Target, a YlxR domain-containing protein from unclassified Candidatus Arthromitus: MKAKGILIRKCIGCNERKNKNELIRICRTTSNSVEIDLTYKMEGRGAYICNNNLTCLNDSIKFNKISRALKVEIPSEIVTELQKRIDKF

Starting antibody Fv, numbered sequentially along each chain: VH: QVQLQQSGPEVVKPGASVKMSCKASGYTSSISFDHWVRQKPGQGLDWIGYIVPGVDIGDYDEKFKGKATLTSDTSTSTAYMELSSLRSEDTAVYYCARLIIIGFSDPQEEYWGQGTLVTVSS VL: DIVMTQSPDSLAVSLGERVTMNCKSSQSLLERELNEYQLAWYQQKPGQSPKLLIYWASNRDSGVPDRFSGSGSGTDFTLTISSVQAEDVAVYYCQQNLRKDTFGGGTKLEIK

This is the structural model for those sequences.
């Protein structure tokens, strides 16, 4: 049970707790760049959104939740890449 | 500073379509939201929908789904709205508004166009 | 869909008077993660485009005079003008943006 709890994160879009493999991690690195973290292991502040639900992305953008969670402005290129990844699911 | 210039007035017959534009002057690389709002003569504000330029993200009020189509051209910083199957009750001023996210805090900066009058008459 | 109801439909007051107008939503406007009410107030002067006055129920937009204040929570919100000036003649709209966007019907402010 504890190992499953370690794999659980909250989607900032819908506020539901999910396994990491249901989520995309967005990371503000130690150099203050914003990247999509496919490894879940990059150093830096992270935020998670559902990898299969554009509504979660749209809500996160509408209410500026990613930037607020990471305390950094999100480049539009990152939003475009997130959309592409979620669309392909 | 961002300024929004909307296309000129349109007079059309019932059943026609119109495509109006909203051009932003001034530079921005921030994420923005292009909203459209209808105001019929002597009436209040009625939200149509929004899109995010450069990505396929947006939403519409249910009554405008199938009626309004929102697009943008990021290379010219221009938003567009196309209204189809126009009827006399579609006669209104149509506003564009651009909401720009600054940094990581809210609030965003908000700019409005001057409105485009569309008149639908027989 | 969230329904926004404003009252009164119109007000006529003397210069310098305090004005209060109300906005009620059919459901709570609280965004749970942000803990912010998704309620804005707009001013539209005759012949002009709308202008944002208040966001998140109580925050004044940049450049808005401090005689304008917003308050409220849940489903009930209020715009107050502490001392009405001649340039405040306008229609005032509340707007929710929690689910899509919805404007209230407006409150028209006139000077006696």
């Amino acid at each position: 049970m504890k190992a499953k709890g370690i794999l659980i994160r909250k989607c900032i879009g819908c506020n539901e707790r999910k396994n990491k493999n249901e989520l995309i991690r967005i990371c503000r690195t130690t150099s203050n760049s914003v990247e999509i973290d496919l490894t879940y292991k990059m150093e830096g502040r992270g935020a998670y959104i559902c990898n299969n639900n554009l509504t979660c992305l749209n809500d996160s953008i509408k209410f500026n939740k990613i930037s607020r969670a990471l305390k950094v402005e999100i480049p539009s290129e990152i939003v475009t890449e997130l959309q592409k990844r979620i669309d392909k699911f | 500073q961002v300024q929004l210039q909307q296309s000129g007035p349109e007079v059309v017959k019932p059943g026609a379509s119109v495509k109006m534009s909203c051009k932003a002057s001034g530079y921005t690389s921030s994420i923005s939201f292009d909203h459209w709002v209808r105001q019929k003569p002597g009436q209040g504000l009625d939200w149509i929908g929004y899109i995010v330029p450069g990505v396929d993200i947006g939403d519409y009020d249910e009554k405008f789904k199938g009626k309004a189509t929102l697009t943008s051209d990021t290379s010219t910083s221009t938003a567009y709205m196309e209204l189809s199957s126009l009827r006399s009750e579609d006669t209104a001023v149509y506003y564009c508004a651009r909401l720009i996210i600054i940094g990581f805090s809210d609030p965003q900066e908000e700019y409005w166009g001057q409105g485009t009058l569309v008149t639908v008459s027989s | 869909d969230i329904v926004m109801t404003q009252s009164p439909d119109s007000l006529a007051v003397s210069l310098g008077e305090r004005v209060t107008m109300n906005c009620k939503s059919s459901q709570s406007l609280l965004e749970r993660e942000l803990n912010e009410y998704q309620l804005a107030w707009y001013q539209q002067k005759p012949g002009q485009s709308p202008k944002l006055l208040i966001y998140w129920a109580s925050n004044r937009d940049s450049g808005v005079p401090d005689r304008f204040s917003g308050s409220g929570s849940g489903t009930d919100f209020t715009l107050t003008i502490s001392s009405v000036q001649a340039e405040d003649v306008a229609v005032y709209y509340c707007q929710q943006n929690l689910r899509k966007d919805t404007f209230g019907g407006g409150t028209k402010l006139e000077i006696k």

All structures and binding effects here are computed, not measured.

## Candidate 1

The starting design is the first template. The edits are heavy-chain Y50E+V55L, where Tyr50 grazes target Lys62 and Val55 rests on target Val79. They are predicted to leave a poorer binder. No reliable pose emerges, so contacts cannot explain the loss.

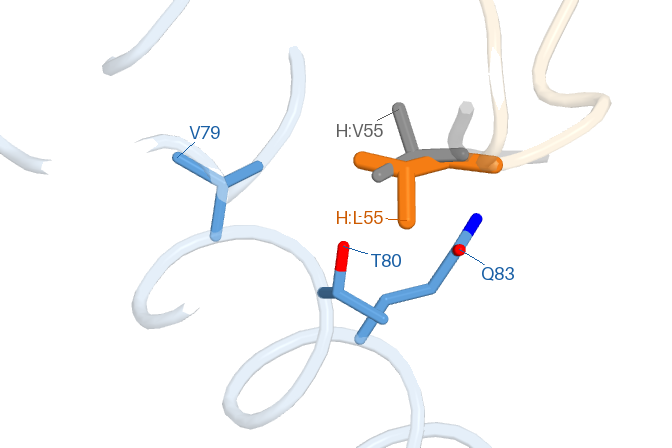
Heavy-chain V55L overlaid on the template's pose, with the old side chain gray, the new one orange, and target Val79, Thr80 and Gln83 blue. Throughout, dashed lines are the polar contacts of just the one model drawn; the text follows the consensus of the predictions, so the two can differ.

## Candidate 2

Heavy-chain F104E + light-chain E33S replaces a ring lying against target Ser67, Lys71 and Val72, and a glutamate that pairs with target Lys10 and contacts Asn15 and Lys65. The candidate likely ranks below the template as a binder. Its pose is uncertain; losing either the ring's packing or the salt bridge could be responsible.

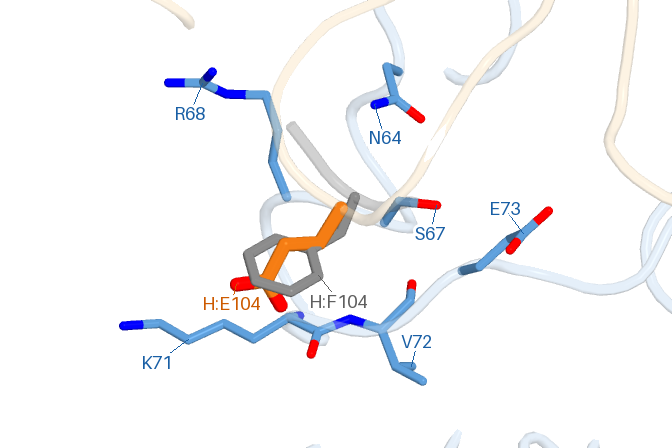
Heavy-chain F104E beside target Ser67, Lys71, Val72 and Glu73.

## Candidate 3

Heavy-chain S29P+G54H+F104I changes the same ring, along with Ser29 and Gly54, which brush target Ser76 and Thr80 respectively. Predicted affinity stands below the template's. Without a dependable pose, altered loop flexibility and poorer packing cannot be told apart.

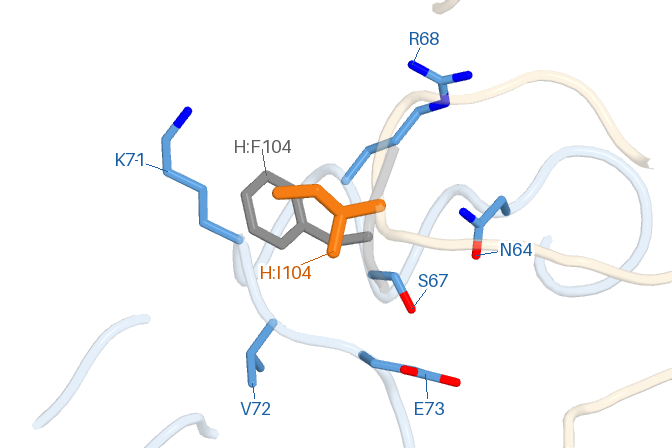
Heavy-chain F104I beside target Ser67, Lys71 and Val72.

## Candidate 4

Heavy-chain F33Y+Y50E+F104H makes three aromatic positions more polar. Phe33 lies against target Ile61 and Lys62, Tyr50 skims that lysine, and Phe104 covers target Ser67, Lys71 and Val72. Relative to the template, modelled binding deteriorates. The pose is unresolved, though burying polar groups is a plausible cost.

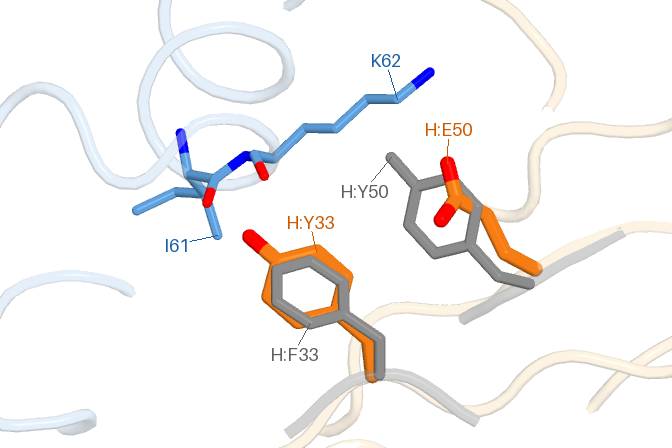
Heavy-chain F33Y+Y50E overlaid on the template's pose, near target Ile61 and Lys62.

## Candidate 5

In heavy-chain I57Q + light-chain N97Y, the old isoleucine sits against target Leu57 and Asn58, and the asparagine's backbone hydrogen-bonds to target Lys62. The expected affinity trails the template's by a wide margin. No trustworthy pose results. Glutamine may weaken a hydrophobic contact, or tyrosine may crowd the lysine.

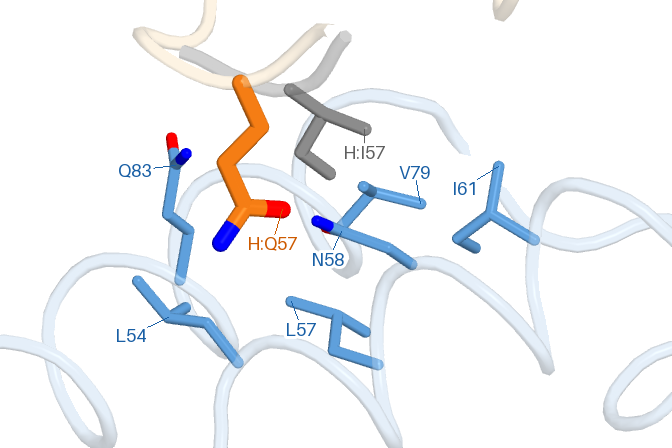
Heavy-chain I57Q overlaid on the template's pose, near target Leu57, Asn58 and Ile61.

## Candidate 6

Heavy-chain S30L + light-chain L34E replaces a serine hydrogen-bonded to target Glu73 and a leucine nestled against target Phe63, Lys65 and Arg68. The pair is predicted to make a poorer binder, with no settled pose. Leucine cannot supply the serine's bond, and glutamate may pack poorly despite the nearby positive charges.

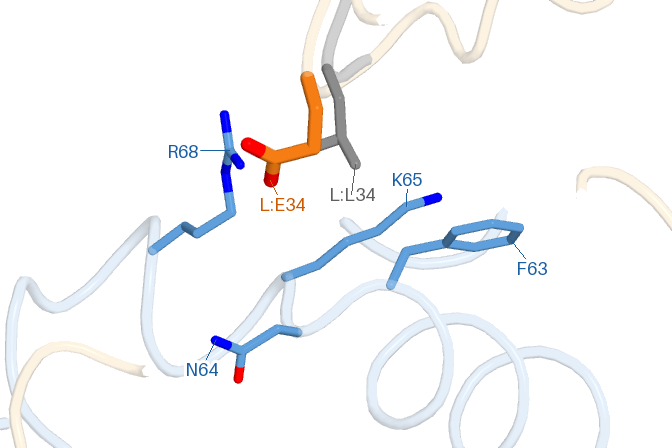
Light-chain L34E overlaid on the template's pose, near target Phe63, Lys65 and Arg68.

## Candidate 7

Heavy-chain D106P removes a salt bridge to target Arg68. The candidate likely ranks above the template as a binder, and replaces it.

Pro106 only grazes the arginine, but the backbone of heavy-chain Gly103 gains a hydrogen bond to target Glu73. Proline restricts backbone rotation and may hold CDR-H3 in a shape worth more than the charge pair.

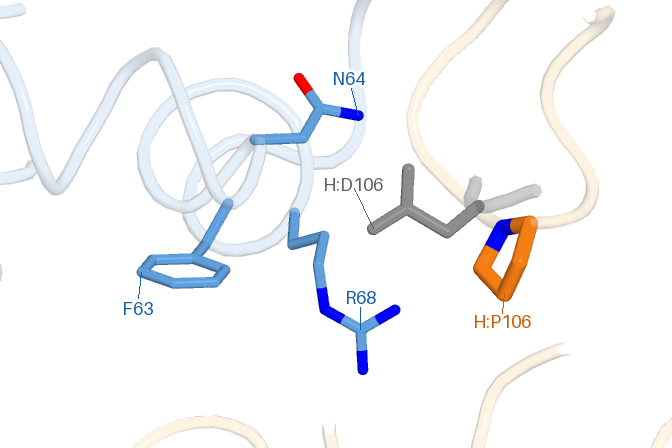
Heavy-chain D106P beside target Phe63, Asn64 and Arg68.

## Candidate 8

Heavy-chain I31P changes a CDR-H1 residue resting on target Ser76 and Val79. Computed affinity stands far below the template's. No pose is reliable, but proline plausibly both shortens the hydrophobic reach and distorts the loop.

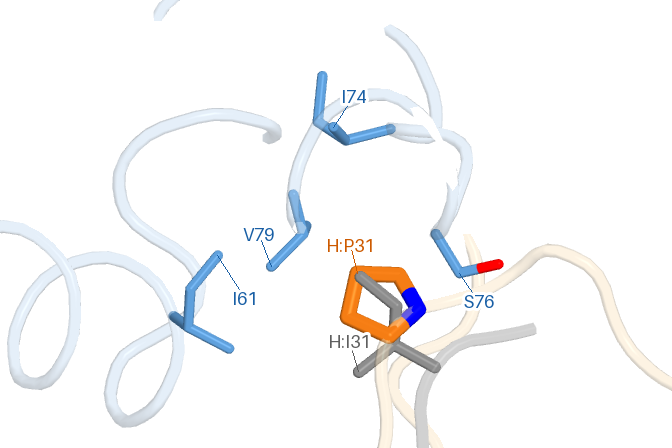
Heavy-chain I31P beside target Ile61, Ser76 and Val79.

## Candidate 9

The edits are heavy-chain S30T+I31V + light-chain L98F+D101K. Heavy-chain Ser30 bonds to target Glu73, and Ile31 meets target Ser76 and Val79. Both light-chain residues brush target Lys62, the leucine also reaching Phe63. Predicted binding deteriorates relative to the template.

Val31 keeps its packing and Phe98 gains a backbone bond to target Lys62, but Thr30 loses the hydrogen bond and Lys101 finds no steady partner. Backbone bonds from heavy-chain Asp56 to target Gln83 and light-chain Lys100 to target Lys62 also vanish. These losses, perhaps with repulsion between lysines, may explain the decline.

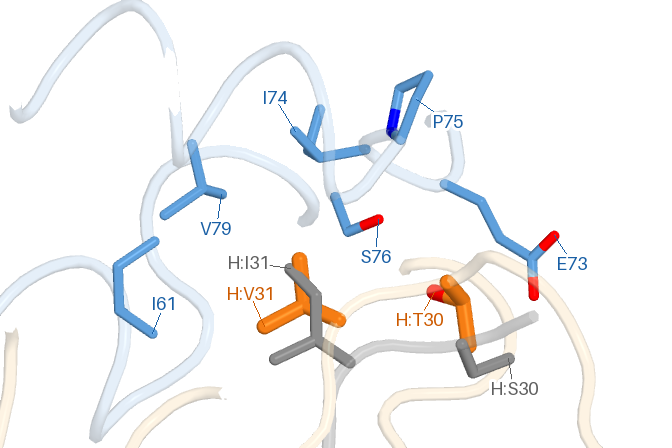
Heavy-chain S30T+I31V beside target Glu73, Ser76 and Val79.

## Candidate 10

The edits are heavy-chain I101Q+I102S + light-chain K100G. Ile101 leans on target Asn64, Ile102 has no steady contact, and the Lys100 backbone bonds to target Lys62. The predicted affinity exceeds the template's, and all three edits carry forward.

Gln101 still meets target Asn64 and adds a hydrogen bond to the backbone of target Ile61. Ser102 skims target Glu73, while Gly100 keeps the backbone bond. An amide seems suited to this polar spot, and removing a positive charge near the target's lysine may help, but no edit is isolated.

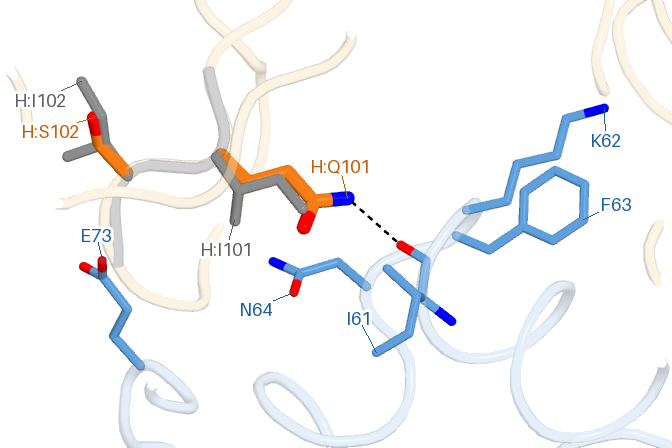
Heavy-chain I101Q+I102S beside target Ile61, Asn64 and Glu73.

## Candidate 11

Heavy-chain I31P is applied to the new template, where Ile31 rests on target Ser76. It is predicted to leave a poorer binder.

Pro31 meets target Ile74 instead. Heavy-chain Ser29 gains backbone bonds to target Ser76, while heavy-chain Asp56 loses its bond to target Gln83. The loops appear to resettle without making up for the isoleucine.

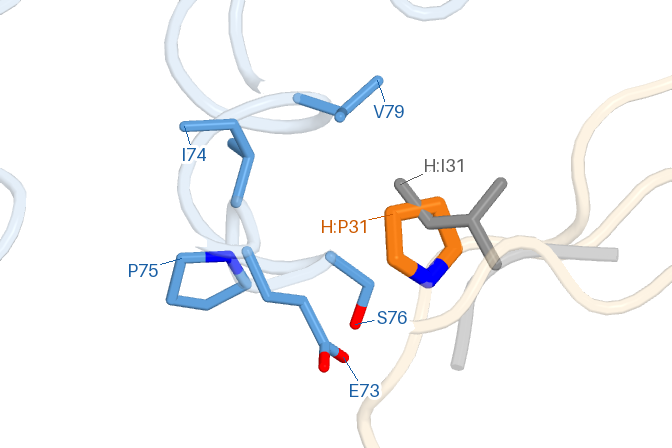
Heavy-chain I31P beside target Ile74, Ser76 and Val79.

## Candidate 12

Heavy-chain I31P+G103A changes the isoleucine on target Ser76 and the glycine whose backbone bonds to target Glu73. The candidate likely ranks far below the template as a binder.

Pro31 makes only glancing contacts. Ala103 presses against target Ser67, Val72 and Glu73 without the hydrogen bond, and heavy-chain Phe104 comes off target Ser67 and Val72. Disturbing two neighbouring loops may compound the damage.

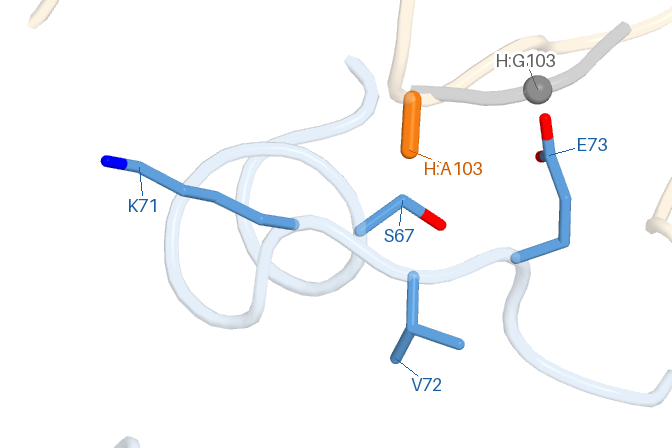
Heavy-chain G103A beside target Ser67, Val72 and Glu73.

## Candidate 13

Heavy-chain G103A alone adds a methyl group to the residue bonded to target Glu73. Predicted affinity stands about level with the template's, and the edit is not kept.

Ala103 retains the bond and meets target Ser67, Lys71 and Val72. However, heavy-chain Phe104 leaves target Ser67 and Val72, and heavy-chain Ser30 loses its own bond to target Glu73. This looks like an even trade, suggesting that the previous large loss depends on the proline.

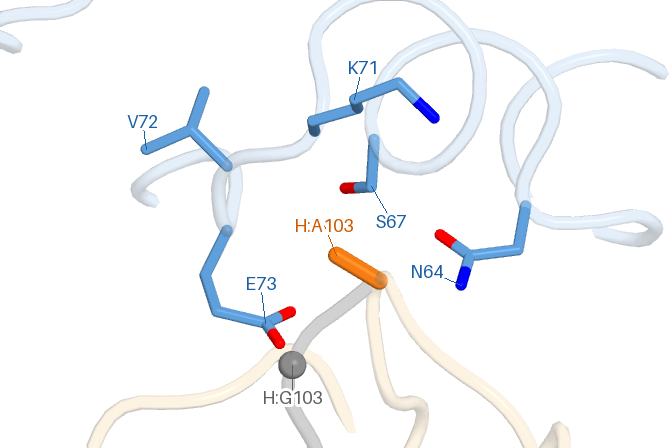
Heavy-chain G103A beside target Ser67, Lys71, Val72 and Glu73.

## Candidate 14

Light-chain L29V+E33S edits CDR-L1, where Leu29 has no steady target contact and Glu33 now only lies against target Lys65. Modelled binding improves, and this candidate becomes the template.

Ser33 hydrogen-bonds to that lysine and touches target Asn15, while heavy-chain Gln101 gains a bond to the backbone of target Lys62. A short hydroxyl side chain may fit better than the longer acid. Val29 stays off the target but could contribute through loop shape.

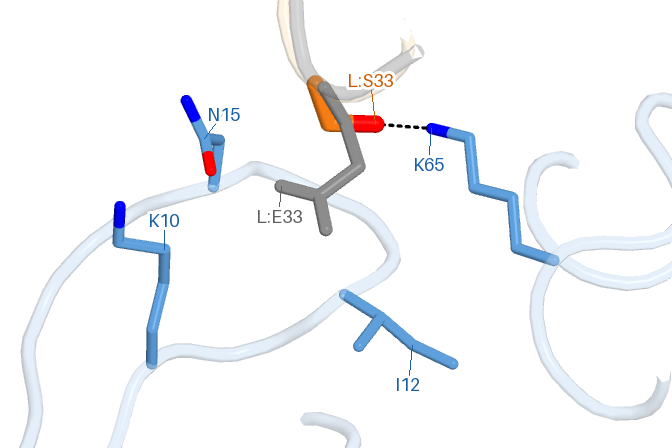
Light-chain E33S beside target Lys10, Ile12, Asn15 and Lys65.

## Candidate 15

Heavy-chain I31P+G103A + light-chain N97S alters the isoleucine on target Ser76 and two residues whose backbones bond to target Glu73 and Lys62 respectively. The expected affinity trails the template's.

Both backbone bonds survive, but Pro31 hardly reaches the target, heavy-chain Ser30 loses its hydrogen bond, and Ala103 again takes over packing from heavy-chain Phe104. Given its behaviour alone, proline is the likeliest cause.

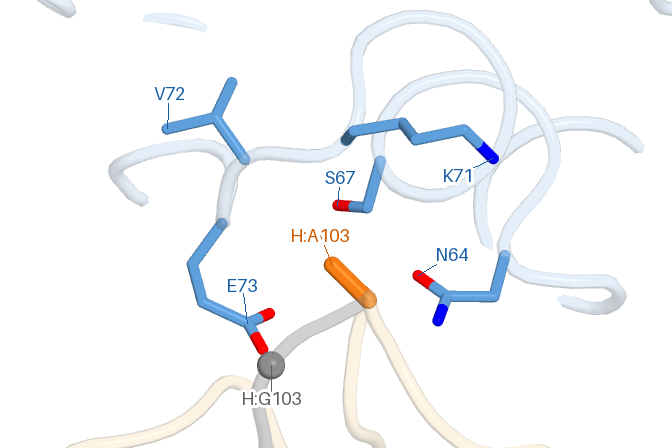
Heavy-chain G103A beside target Asn64, Ser67, Val72 and Glu73.

## Candidate 16

In heavy-chain I31P+F104D + light-chain N97S, the old isoleucine touches target Ser76, the ring covers target Ser67, Lys71 and Val72, and the asparagine's backbone bonds to target Lys62. The edits are predicted to leave a much poorer binder.

Ser97 keeps its bond, but Pro31 and Asp104 only skim the surface, and heavy-chain Gln101 loses its bond to target Lys62. Aspartate may add to the proline's cost by giving up packing and placing negative charge near target Glu73.

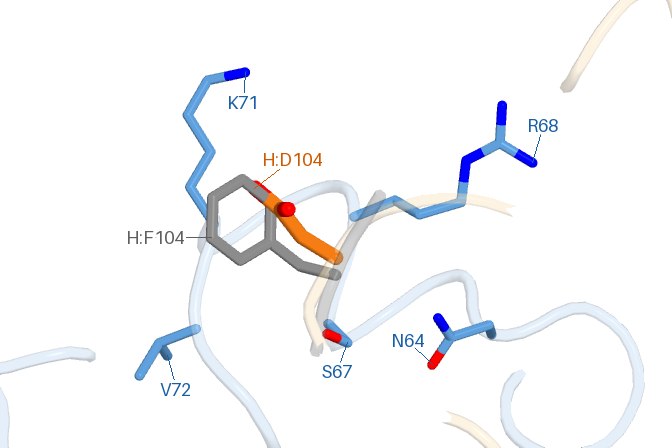
Heavy-chain F104D beside target Ser67, Lys71 and Val72.

## Candidate 17

The edits are heavy-chain F33L+P53L+V55I+F104M. Phe33 meets target Ile61 and Lys62, Pro53 has no steady contact, Val55 touches target Val79, and Phe104 covers target Ser67, Lys71 and Val72. The candidate likely ranks above the template as a binder, and replaces it.

Ile55 spans target Ser76 and Val79, and Met104 keeps target Lys71 and Val72. Leu33 only brushes target Lys62, and Leu53 makes no steady contact. Heavy-chain Ile31 now reaches target Ile61, and light-chain Ser33 bonds to the backbone of target Ile12, though heavy-chain Gln101 loses its bond to target Lys62. Better aliphatic packing against the helices is a plausible reason, but no single edit can be credited.

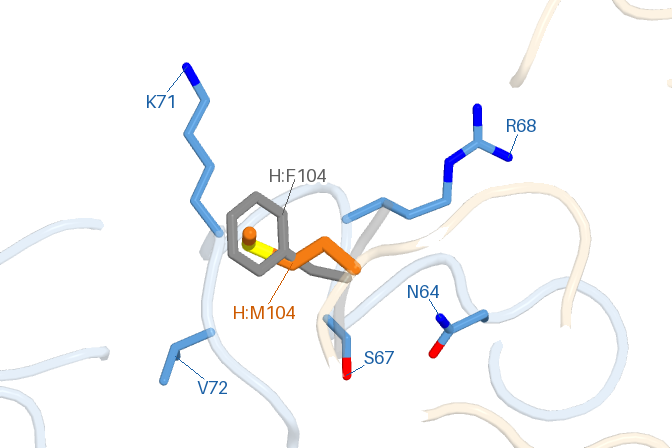
Heavy-chain F104M beside target Ser67, Lys71 and Val72.

## Candidate 18

The edits are heavy-chain M104Q+S105Y + light-chain G100T. Met104 lies on target Lys71 and Val72, Ser105 has no steady partner, and the Gly100 backbone bonds to target Lys62. Computed affinity stands roughly level with the template's, so the template stays.

Gln104 and Tyr105 make no lasting contact, and Thr100 merely grazes the lysine. Heavy-chain Ser102 gains a backbone bond to target Asn64, and heavy-chain Pro107 settles against target Arg68, which may offset the losses.

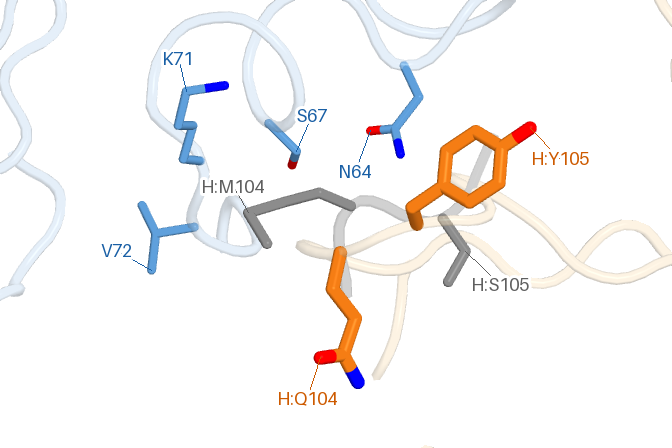
Heavy-chain M104Q+S105Y beside target Asn64, Lys71 and Val72.

## Final design

Candidate 17 is the best overall, with a confidently modelled interface and far better predicted binding than the start. It carries heavy-chain F33L+P53L+V55I+I101Q+I102S+F104M+D106P and light-chain L29V+E33S+K100G.

Final sequence: VH: QVQLQQSGPEVVKPGASVKMSCKASGYTSSISLDHWVRQKPGQGLDWIGYIVLGIDIGDYDEKFKGKATLTSDTSTSTAYMELSSLRSEDTAVYYCARLIQSGMSPPQEEYWGQGTLVTVSS VL: DIVMTQSPDSLAVSLGERVTMNCKSSQSVLERSLNEYQLAWYQQKPGQSPKLLIYWASNRDSGVPDRFSGSGSGTDFTLTISSVQAEDVAVYYCQQNLRGDTFGGGTKLEIK

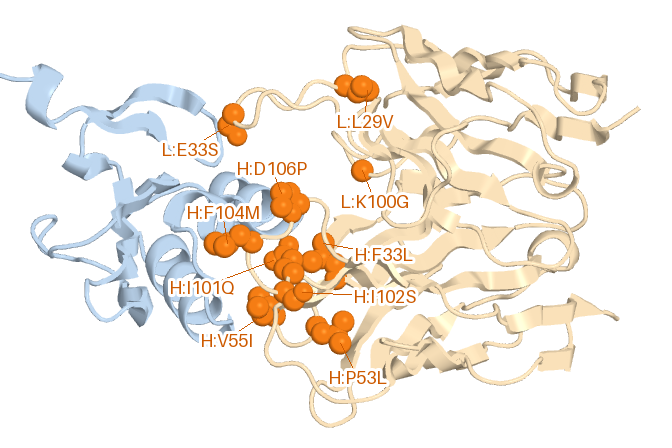
The final complex, with the target pale blue, the binder pale orange and side chains that differ from the start as orange spheres.

## What the predictions favor

Against the target helices bearing Ile61 and Val79, the predictions favor aliphatic side chains, with isoleucine at heavy-chain 31, 55 and 57. Around them they favor neutral hydrogen bonders: heavy-chain Ser30 for target Glu73, heavy-chain Gln101 and Gln108 for the target backbone at Ile61 and Lys62, and light-chain Ser33 for target Ile12 and Lys65.

Target Phe63, Lys65 and Arg68 receive packing from light-chain Leu34, Gln38 and Trp56, with light-chain Glu31 and Glu36 pairing the charges. Heavy-chain 56 and 103 and light-chain 97 and 100 bond through their backbones, so loop shape probably matters there. Proline at heavy-chain 106 is the only gain traced to a single edit.

The clearest thing to avoid is proline at heavy-chain 31. On weaker evidence from combined edits, the predictions also disfavor acids at heavy-chain 50 and 104 or light-chain 34, and replacing heavy-chain Ser30 or Ile57. Heavy-chain 104 need not be aromatic: methionine serves, and glutamine appears tolerable when other contacts compensate.